The starting design is a 71-residue minibinder that lies against a largely helical surface of a DUF4364 domain-containing protein from Eubacteriales.

Target sequence: MSSIENSRELAENKLILLYIIHNLESPVTNLLITKIILENKLMNYIFLQQYLDELCEGKFLTKIDSDEKLSYSISSAGKQSLEYFTSLIPAGIKARIDEALNKYKKSKKNEINIQSDFVAVKENEYIVSLRICEGSFTYIDLKMSVGSRNDANKICDNWAQNSEKLYSKILSALTDTGNDNFGK

Starting design: MSLEKVLRRAKGLFSEEEIEKILEKAEEVAEKDDKELAKRILEKMDKREAFLFMQLLMAIIVIKEEEEEEQ

Computed backbone of the complex, before any changes:
């Protein structure tokens, strides 16, 4: 596998994310970005959180971390980068993005449905169910065992208050391949 | 990505002469803030050169903006 081809894909995906975020009403939630990417197959969504983090580290995006939402806004450097390099986004991909964004802007907006619950299986075993959906679209559906009702309650309460941030952290943890050739 | 990291990655893919030429072009574009010059430069590059130019110019843009904010 060529490192030139990997570098090109990485740079292209970052430009695609800047283009999407720039053309939506700022700030843009992590969930909305994820849904647009996944529904339209615009890139490998598994690495989406890493790309967003790298864009923030590079100062092309600003992360906005509110009580219940994780959002992004394009920076001045991000806008300048698009002005210089939007032509490097293949025209076919740009057309697909434009169509996806137009469809989103015209659609009836569904509410984000955040669910958490648990059931007792036996003494000292509870199964916690955690879910984020938007209409028929499922962002995450997770089940896990815990040893006490108190722990199950704490997990469900935390999900109810912080689900979007937790979703981002879960995806980042599951897709973290460690540091690359940059050293650490 | 910092400028130093972009340069380090480029050494595995480009000669030092290629990197210096592309970096000089990125520095000139950033100094002049000249989007038409960038367009002319990109028209003469293959895709691997264009993506290095892009990464270098993007890093320089951030450095330049940070320096201006400190004034």
């Amino acid at each position: 596998m060529s490192s030139i081809e990997n570098s090109r894909e990485l740079a292209e995906n970052k430009l695609i994310l800047l283009y999407i975020i720039h053309n939506l009403e700022s700030p843009v939630t992590n969930l909305l970005i994820t849904k647009i990417i996944l529904e339209n197959k615009l890139m490998n969504y598994i690495f989406l959180q890493q790309y967003l983090d790298e864009l923030c580290e590079g100062k092309f995006l600003t992360k906005i971390d509110s009580d219940e939402k994780l959002s992004y806004s394009i920076s001045s450097a991000g806008k300048q980068s698009l002005e210089y390099f939007t032509s490097l986004i293949p025209a076919g991909i740009k057309a697909r993005i434009d169509e996806a964004l137009n469809k989103y802007k015209k659609s009836k907006k569904n509410e984000i449905n955040i669910q958490s619950d648990f059931v007792a299986v036996k003494e000292n075993e509870y199964i916690v169910s955690l879910r984020i959906c938007e209409g028929s679209f499922t962002y995450i559906d997770l089940k896990m065992s815990v040893g006490s009702r108190n722990d199950a309650n704490k997990i469900c309460d935390n999900w109810a208050q912080n689900s979007e941030k937790l979703y981002s952290k879960i995806l980042s943890a599951l897709t973290d391949t460690g540091n690359d050739n940059f050293g650490k | 990505m910092s400028l130093e990291k972009v340069l380090r990655r480029a050494k595995g893919l480009f000669s030092e002469e290629e990197i210096e030429k592309i970096l000089e072009k990125a520095e000139e574009v950033a100094e002049k803030d000249d989007k038409e010059l960038a367009k002319r430069i990109l028209e003469k590059m293959d895709k691997r050169e264009a993506f290095l130019f892009m990464q270098l110019l993007m890093a320089i843009i951030v450095i330049k903006e940070e320096e201006e904010e400190e004034q």

The binder's fourth helix makes most of the contact. Its Phe51, Met54, Leu57 and Met58 cover a hydrophobic patch formed by the target's Ala11, Leu15, Phe60, Tyr84, Phe85 and Leu88, while its second and third helices also lean on Tyr84. All structures and effects on binding described here are computed, not measured. Each variant is built on the incumbent, the best design so far, and its substitutions are kept only if it takes that place.

The first variant combines M1I and K35M. Binder Met1 grazes target Gly58 and Phe60, while Lys35, in helix 3, lies against target Tyr84 and forms a salt bridge with Glu83. The variant is a poorer predicted binder. Met35 keeps the packing without the charge, Ile1 makes no lasting contact, and binder Glu65 loses its hydrogen bond to target Gln80. Either substitution could be responsible.

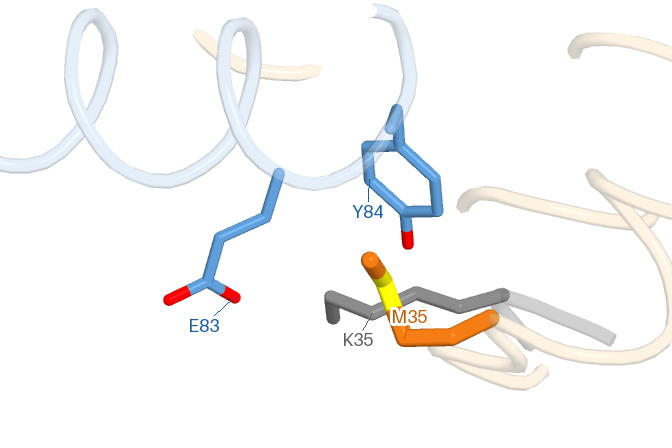
K35M beside target Glu83 and Tyr84, with the old side chain gray, the new one orange and target residues blue. Only one of the repeated predictions is pictured each time, with dashes for its possible hydrogen bonds; a bond that most other predictions lack is treated as absent in the text.

K5L and A38L replace a lysine away from the interface and a helix 3 alanine touching target Tyr84. Predicted binding is essentially unchanged. Leu38 reaches target Phe85 as well, but binder Leu42 loses that ring and other contacts lapse, so the added bulk may simply trade one contact for another.

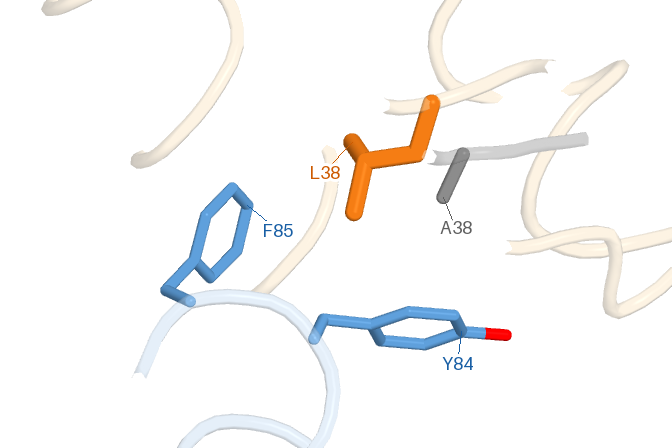
A38L with target Tyr84 and Phe85.

S2R and D33K alter two loop residues: Ser2 has no stable partner, and Asp33 hydrogen-bonds to target Tyr84. The modelled interface improves, and this variant becomes the incumbent. Lys33 only brushes Tyr84, and Arg2 sits near the like-charged target Lys59. These contacts do not explain the gain.

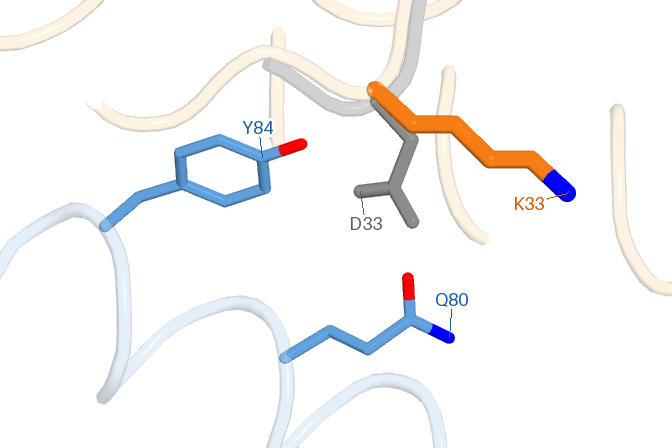
D33K near target Gln80 and Tyr84.

E65A shortens a helix 4 glutamate that hydrogen-bonds to target Ser76 and Gln80 and rests on Ser76 and Ala77. The calculation disfavors it. Ala65 has no steady contact with the target, which suggests that this polar edge rewards a side chain long enough to reach it.

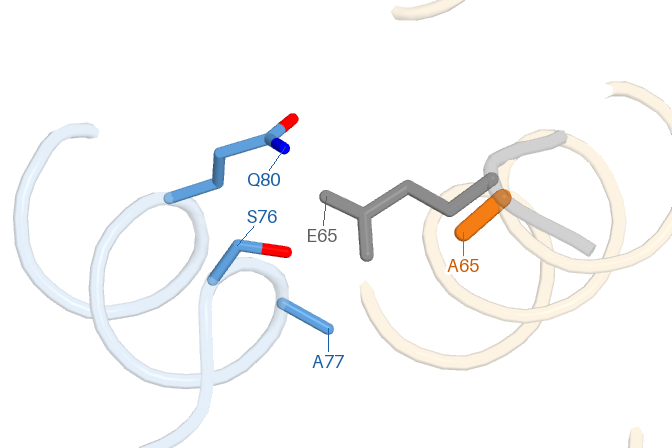
E65A opposite target Ser76, Ala77 and Gln80.

K35L replaces the lysine that pairs with target Glu83 and lies on Tyr84. By the model, binding is about as likely as before. Leu35 keeps only the Tyr84 contact, so the salt bridge appears dispensable, as those exposed to water often are.

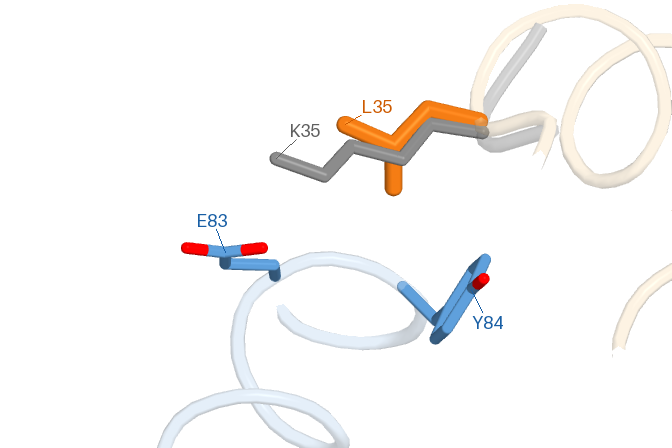
K35L with target Glu83 and Tyr84.

V29L, F51L and E66K come together. Val29, in helix 2, touches target Tyr84; Phe51 spans target Arg8, Ala11 and Glu12; and Glu66 skims target Lys59. The modelled interface deteriorates. Leu29 still meets Tyr84, but Leu51 retains only Arg8, Lys66 has no partner, and binder Met58 leaves target Phe85. Thinner packing is a plausible cause, though no single substitution can be blamed.

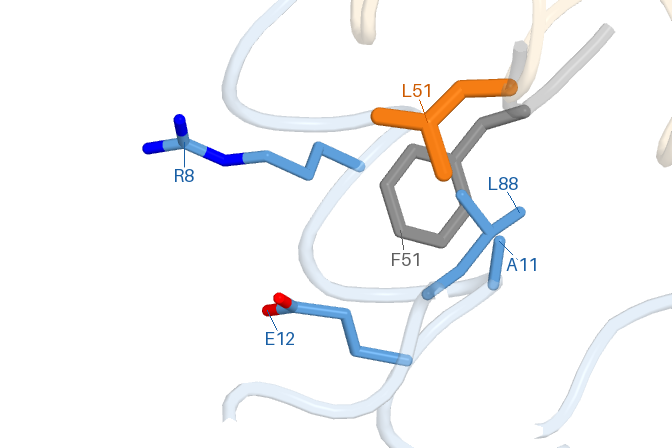
F51L among target Arg8, Ala11, Glu12 and Leu88.

I61T changes a helix 4 residue nestled against target Ala77, Gln80 and Tyr84. The result is a better predicted binder and the new incumbent. Thr61 keeps the same neighbors, binder Val62 gains target Ala77, and binder Glu66 forms a salt bridge with target Lys59, although Glu65 loses its bond to Gln80. A smaller, more polar side chain may suit this partly polar spot and let the helix settle.

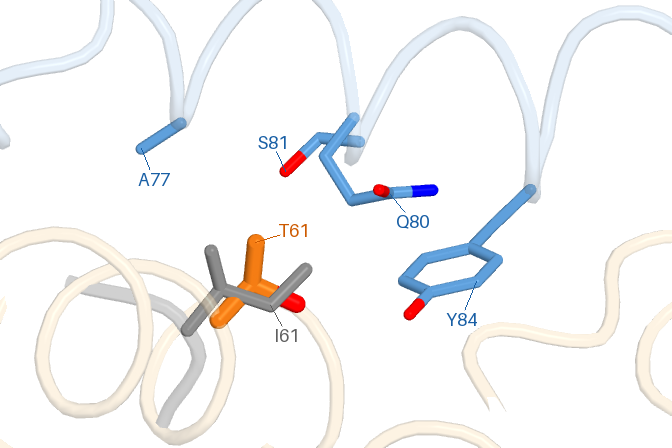
I61T with target Ala77, Gln80, Ser81 and Tyr84.

K47D, A50I and F51V alter the beginning of helix 4. Lys47 sits near the like-charged target Arg8, Ala50 has no regular contact, and Phe51 now rests on target Ser7. The calculation favors the variant, and all three substitutions are carried forward. Asp47 forms a salt bridge with Arg8, Ile50 packs against Arg8 and target Leu88, and Val51 touches Ser7 and Arg8. Turning repulsion into attraction while enclosing the arginine's hydrocarbon stem probably helps, but the separate contributions are unknown.

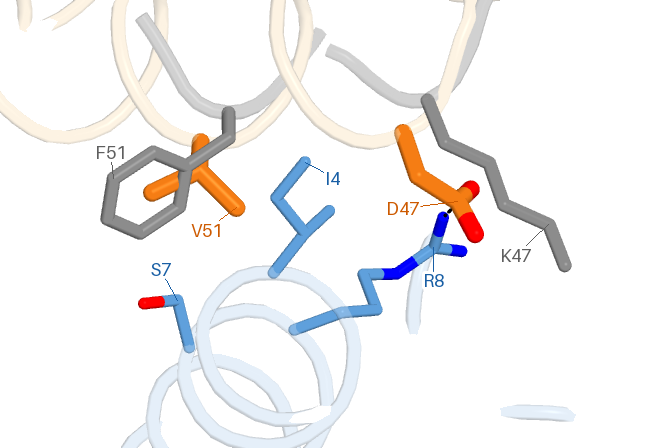
F51V and K47D facing target Ile4, Ser7 and Arg8.

In the variant with A38V, L42Q and I50L, the outgoing residues touch target Tyr84 (Ala38), Phe85 and Leu88 (Leu42), and Arg8 and Leu88 (Ile50). The prediction hardly moves. Val38 adds Phe85, Gln42 exchanges Phe85 for a hydrogen bond to target Ser87, and Leu50 gives up Arg8. Gains and losses may cancel.

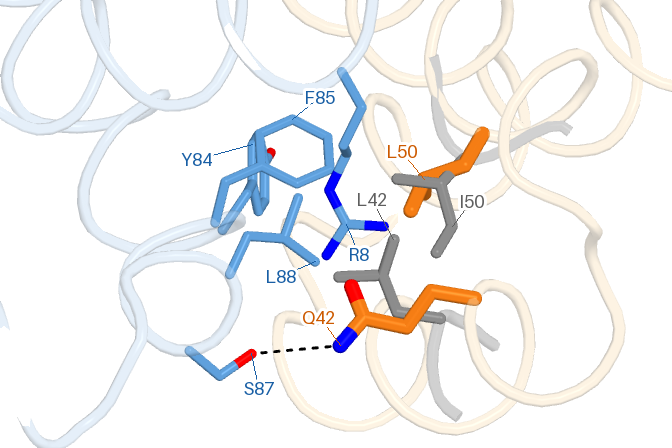
L42Q and I50L with target Arg8, Tyr84, Phe85, Ser87 and Leu88.

V29I enlarges the valine on target Tyr84, while L42S shrinks the leucine on target Phe85 and Leu88. The calculation has no real preference between this variant and the incumbent. Ile29 stays on Tyr84, and Ser42 makes only glancing contact. Binder Met54 picks up Leu88 and binder Lys39 reaches target Ser87, perhaps compensating.

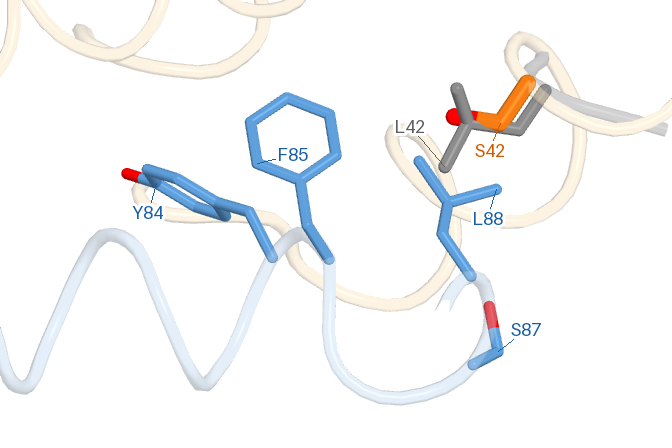
L42S near target Tyr84, Phe85, Ser87 and Leu88.

V29M, I50Y and E65Y place larger side chains where the binder meets target Tyr84, the Arg8 and Leu88 pair, and the Ser76 and Ala77 edge, respectively. By the model, this variant is far less likely to bind. No reliable placement on the target emerges, so crowding is only a conjecture.

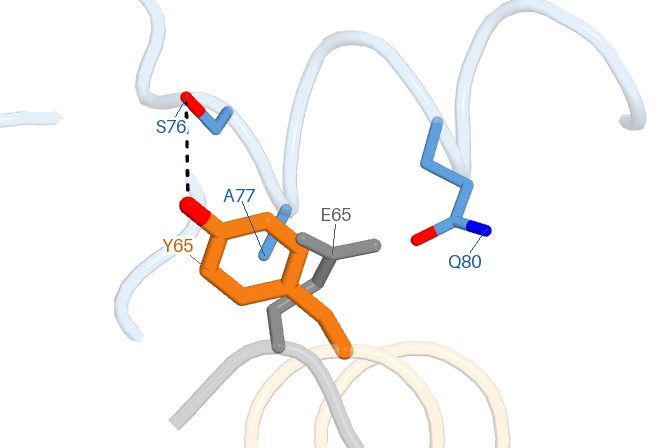
E65Y with target Ser76, Ala77 and Gln80.

K33G, I50A and T61K replace a loop lysine that brushes target Gln80 and Tyr84, the isoleucine on target Arg8 and Leu88, and the threonine on target Ala77 and Gln80. The variant is a much poorer predicted binder, with no trustworthy bound structure. Alanine at binder position 50 and a lack of close contact at 33 were both tolerated earlier, which casts suspicion, without proof, on the long, charged Lys61.

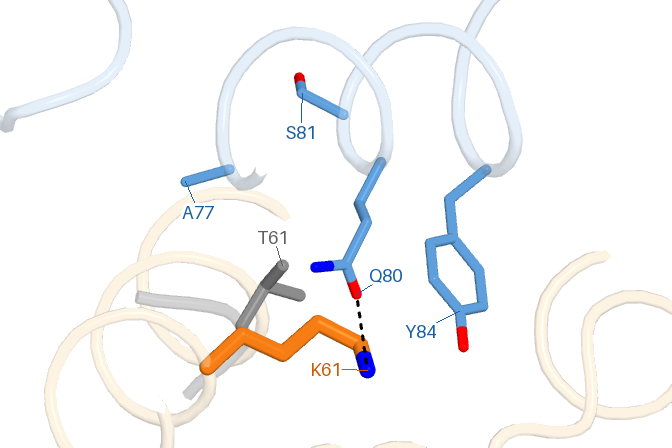
T61K with target Ala77, Gln80, Ser81 and Tyr84.

L57F and M58W put aromatic rings in the middle of helix 4, where Leu57 touches target Tyr84 and Phe85, and Met58 fits among target Phe60, Ser81 and Phe85. The modelled interface deteriorates sharply. Phe57 keeps its partners, but Trp58 holds only Phe60, and binder Leu42, Thr61 and Val62 all shed contacts. The rings may prop the helix away from the surface.

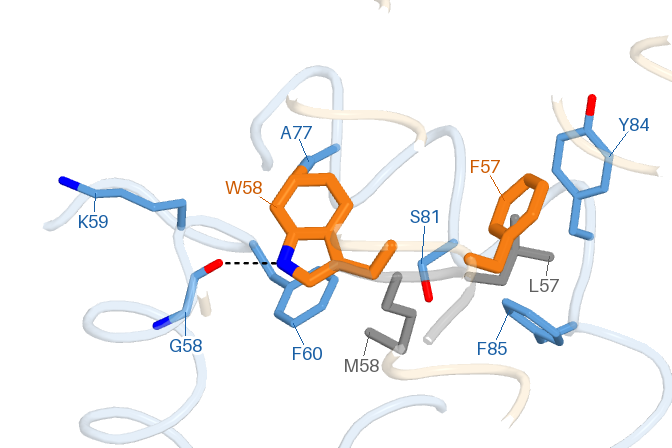
M58W and L57F against target residues including Phe60, Ser81, Tyr84 and Phe85.

K35Q and M58E change the lysine lying on target Glu83 and Tyr84 and the methionine among target Phe60, Ser81 and Phe85. This pair is disfavored by the calculation. Both new residues retain those neighbors, and Glu58 even hydrogen-bonds to Ser81. Since position 35 accepted leucine, the likelier cost is burying a charge between aromatic rings.

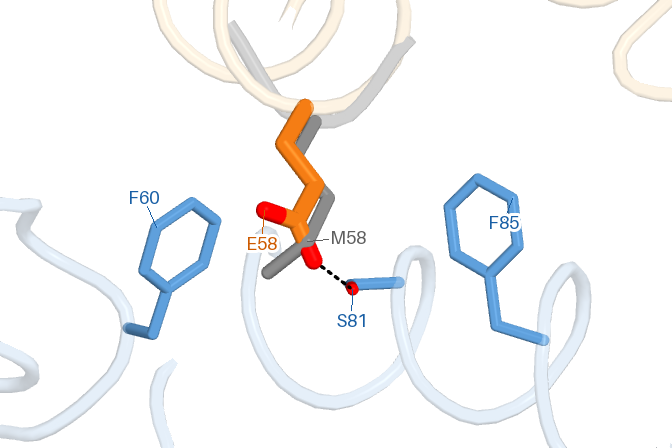
M58E with target Phe60, Ser81 and Phe85.

A38M, L57I and E69S affect the alanine on target Tyr84, the leucine on target Tyr84 and Phe85, and a glutamate at the fringe of target Ser76. Binding becomes much less likely, by the model. Met38 and Ile57 both contact the two rings, Ser69 has no partner, and binder Lys35 loses Tyr84. Extra length at 38 or different branching at 57 may spoil the fit, but the contacts do not settle this.

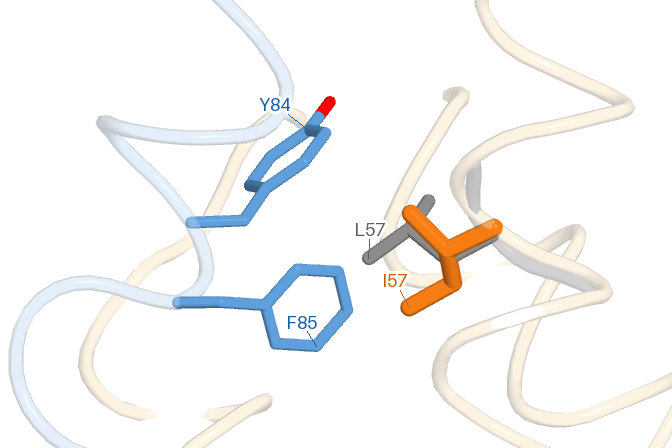
L57I with target Tyr84 and Phe85.

L57F is also tested alone, replacing the leucine against target Tyr84 and Phe85. It gives a poorer predicted binder. Phe57 touches both rings and binder Glu65 regains its bond to target Gln80, yet binder Met58 loses Phe85 and Leu42 loses target Leu88. The ring seems to displace its neighbors. The decline is milder than with M58W included, implying that tryptophan adds a penalty of its own.

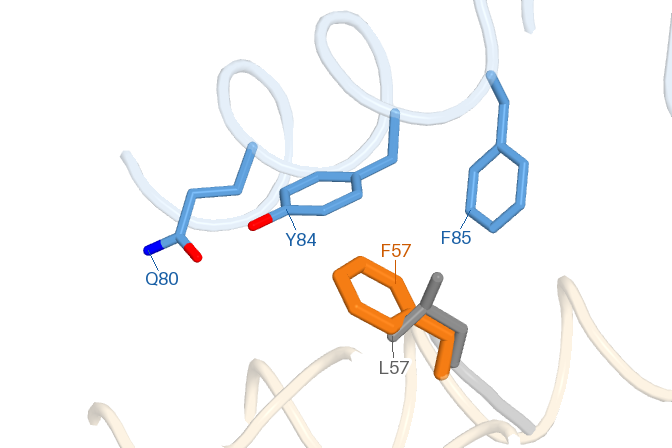
L57F with target Gln80, Tyr84 and Phe85.

V29S, M54Y and L57Y replace the valine on target Tyr84, the methionine on target Ala11, Leu15 and Phe85, and the leucine on target Tyr84 and Phe85. The calculation strongly disfavors the variant, and the binder adopts a different orientation. Tyr57 still meets both rings, but Ser29 and Tyr54 make no stable contact. The hydrophobic patch may be unable to accommodate the bulky, hydroxyl-bearing tyrosines.

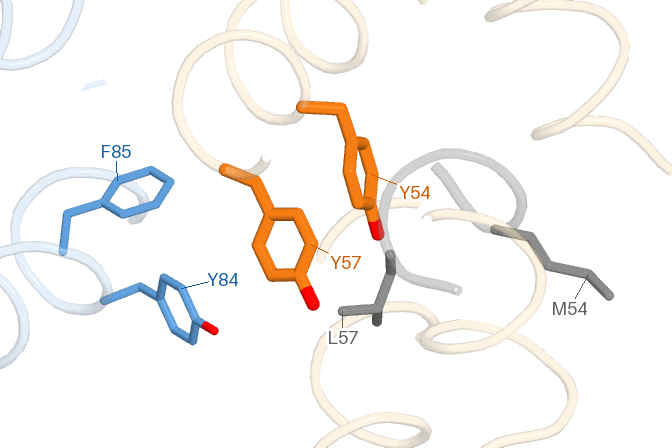
L57Y and M54Y with target Tyr84 and Phe85, the old binder overlaid on the new pose.

The best design overall carries S2R, D33K, K47D, A50I, F51V and I61T. It is a far better predicted binder than the starting design, and its interface is modelled with confidence.

Final design: MRLEKVLRRAKGLFSEEEIEKILEKAEEVAEKKDKELAKRILEKMDDREIVLFMQLLMAITVIKEEEEEEQ

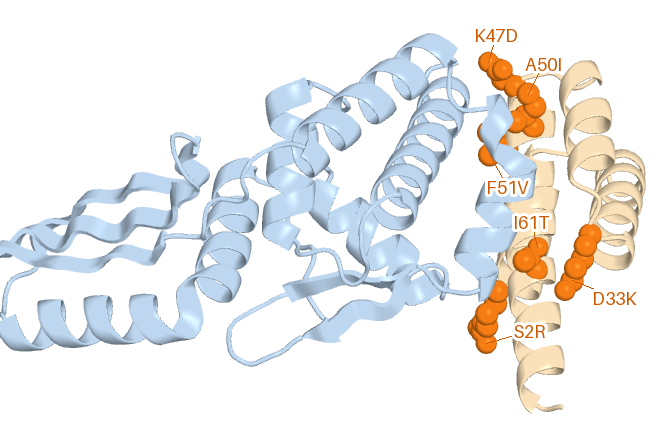
The whole final complex, with the target pale blue, the binder pale orange and side chains that differ from the start as orange spheres.

For this target, the predictions favor a helix with nonaromatic hydrophobic side chains at its center: Met54 on target Ala11, Leu15 and Phe85, Leu57 on target Tyr84 and Phe85, and Met58 beside target Phe60. At one end, they favor the combination of acidic Asp47 with aliphatic Ile50 and Val51 around target Arg8. At the other, they favor a small, polar Thr61 against target Ala77 and Gln80 and a glutamate at 65 reaching target Ser76, with binder Val62 and Glu66 meeting target Lys59.

Binder positions 29, 35, 38 and 42 tolerate some variation, and the salt bridge to target Glu83 appears optional. The clearest things to avoid are aromatic bulk at 57 and 58 and truncation to alanine at 65. Tyrosine at 54 and charge at 58 or 61 also look unfavorable, although each was seen only alongside other substitutions.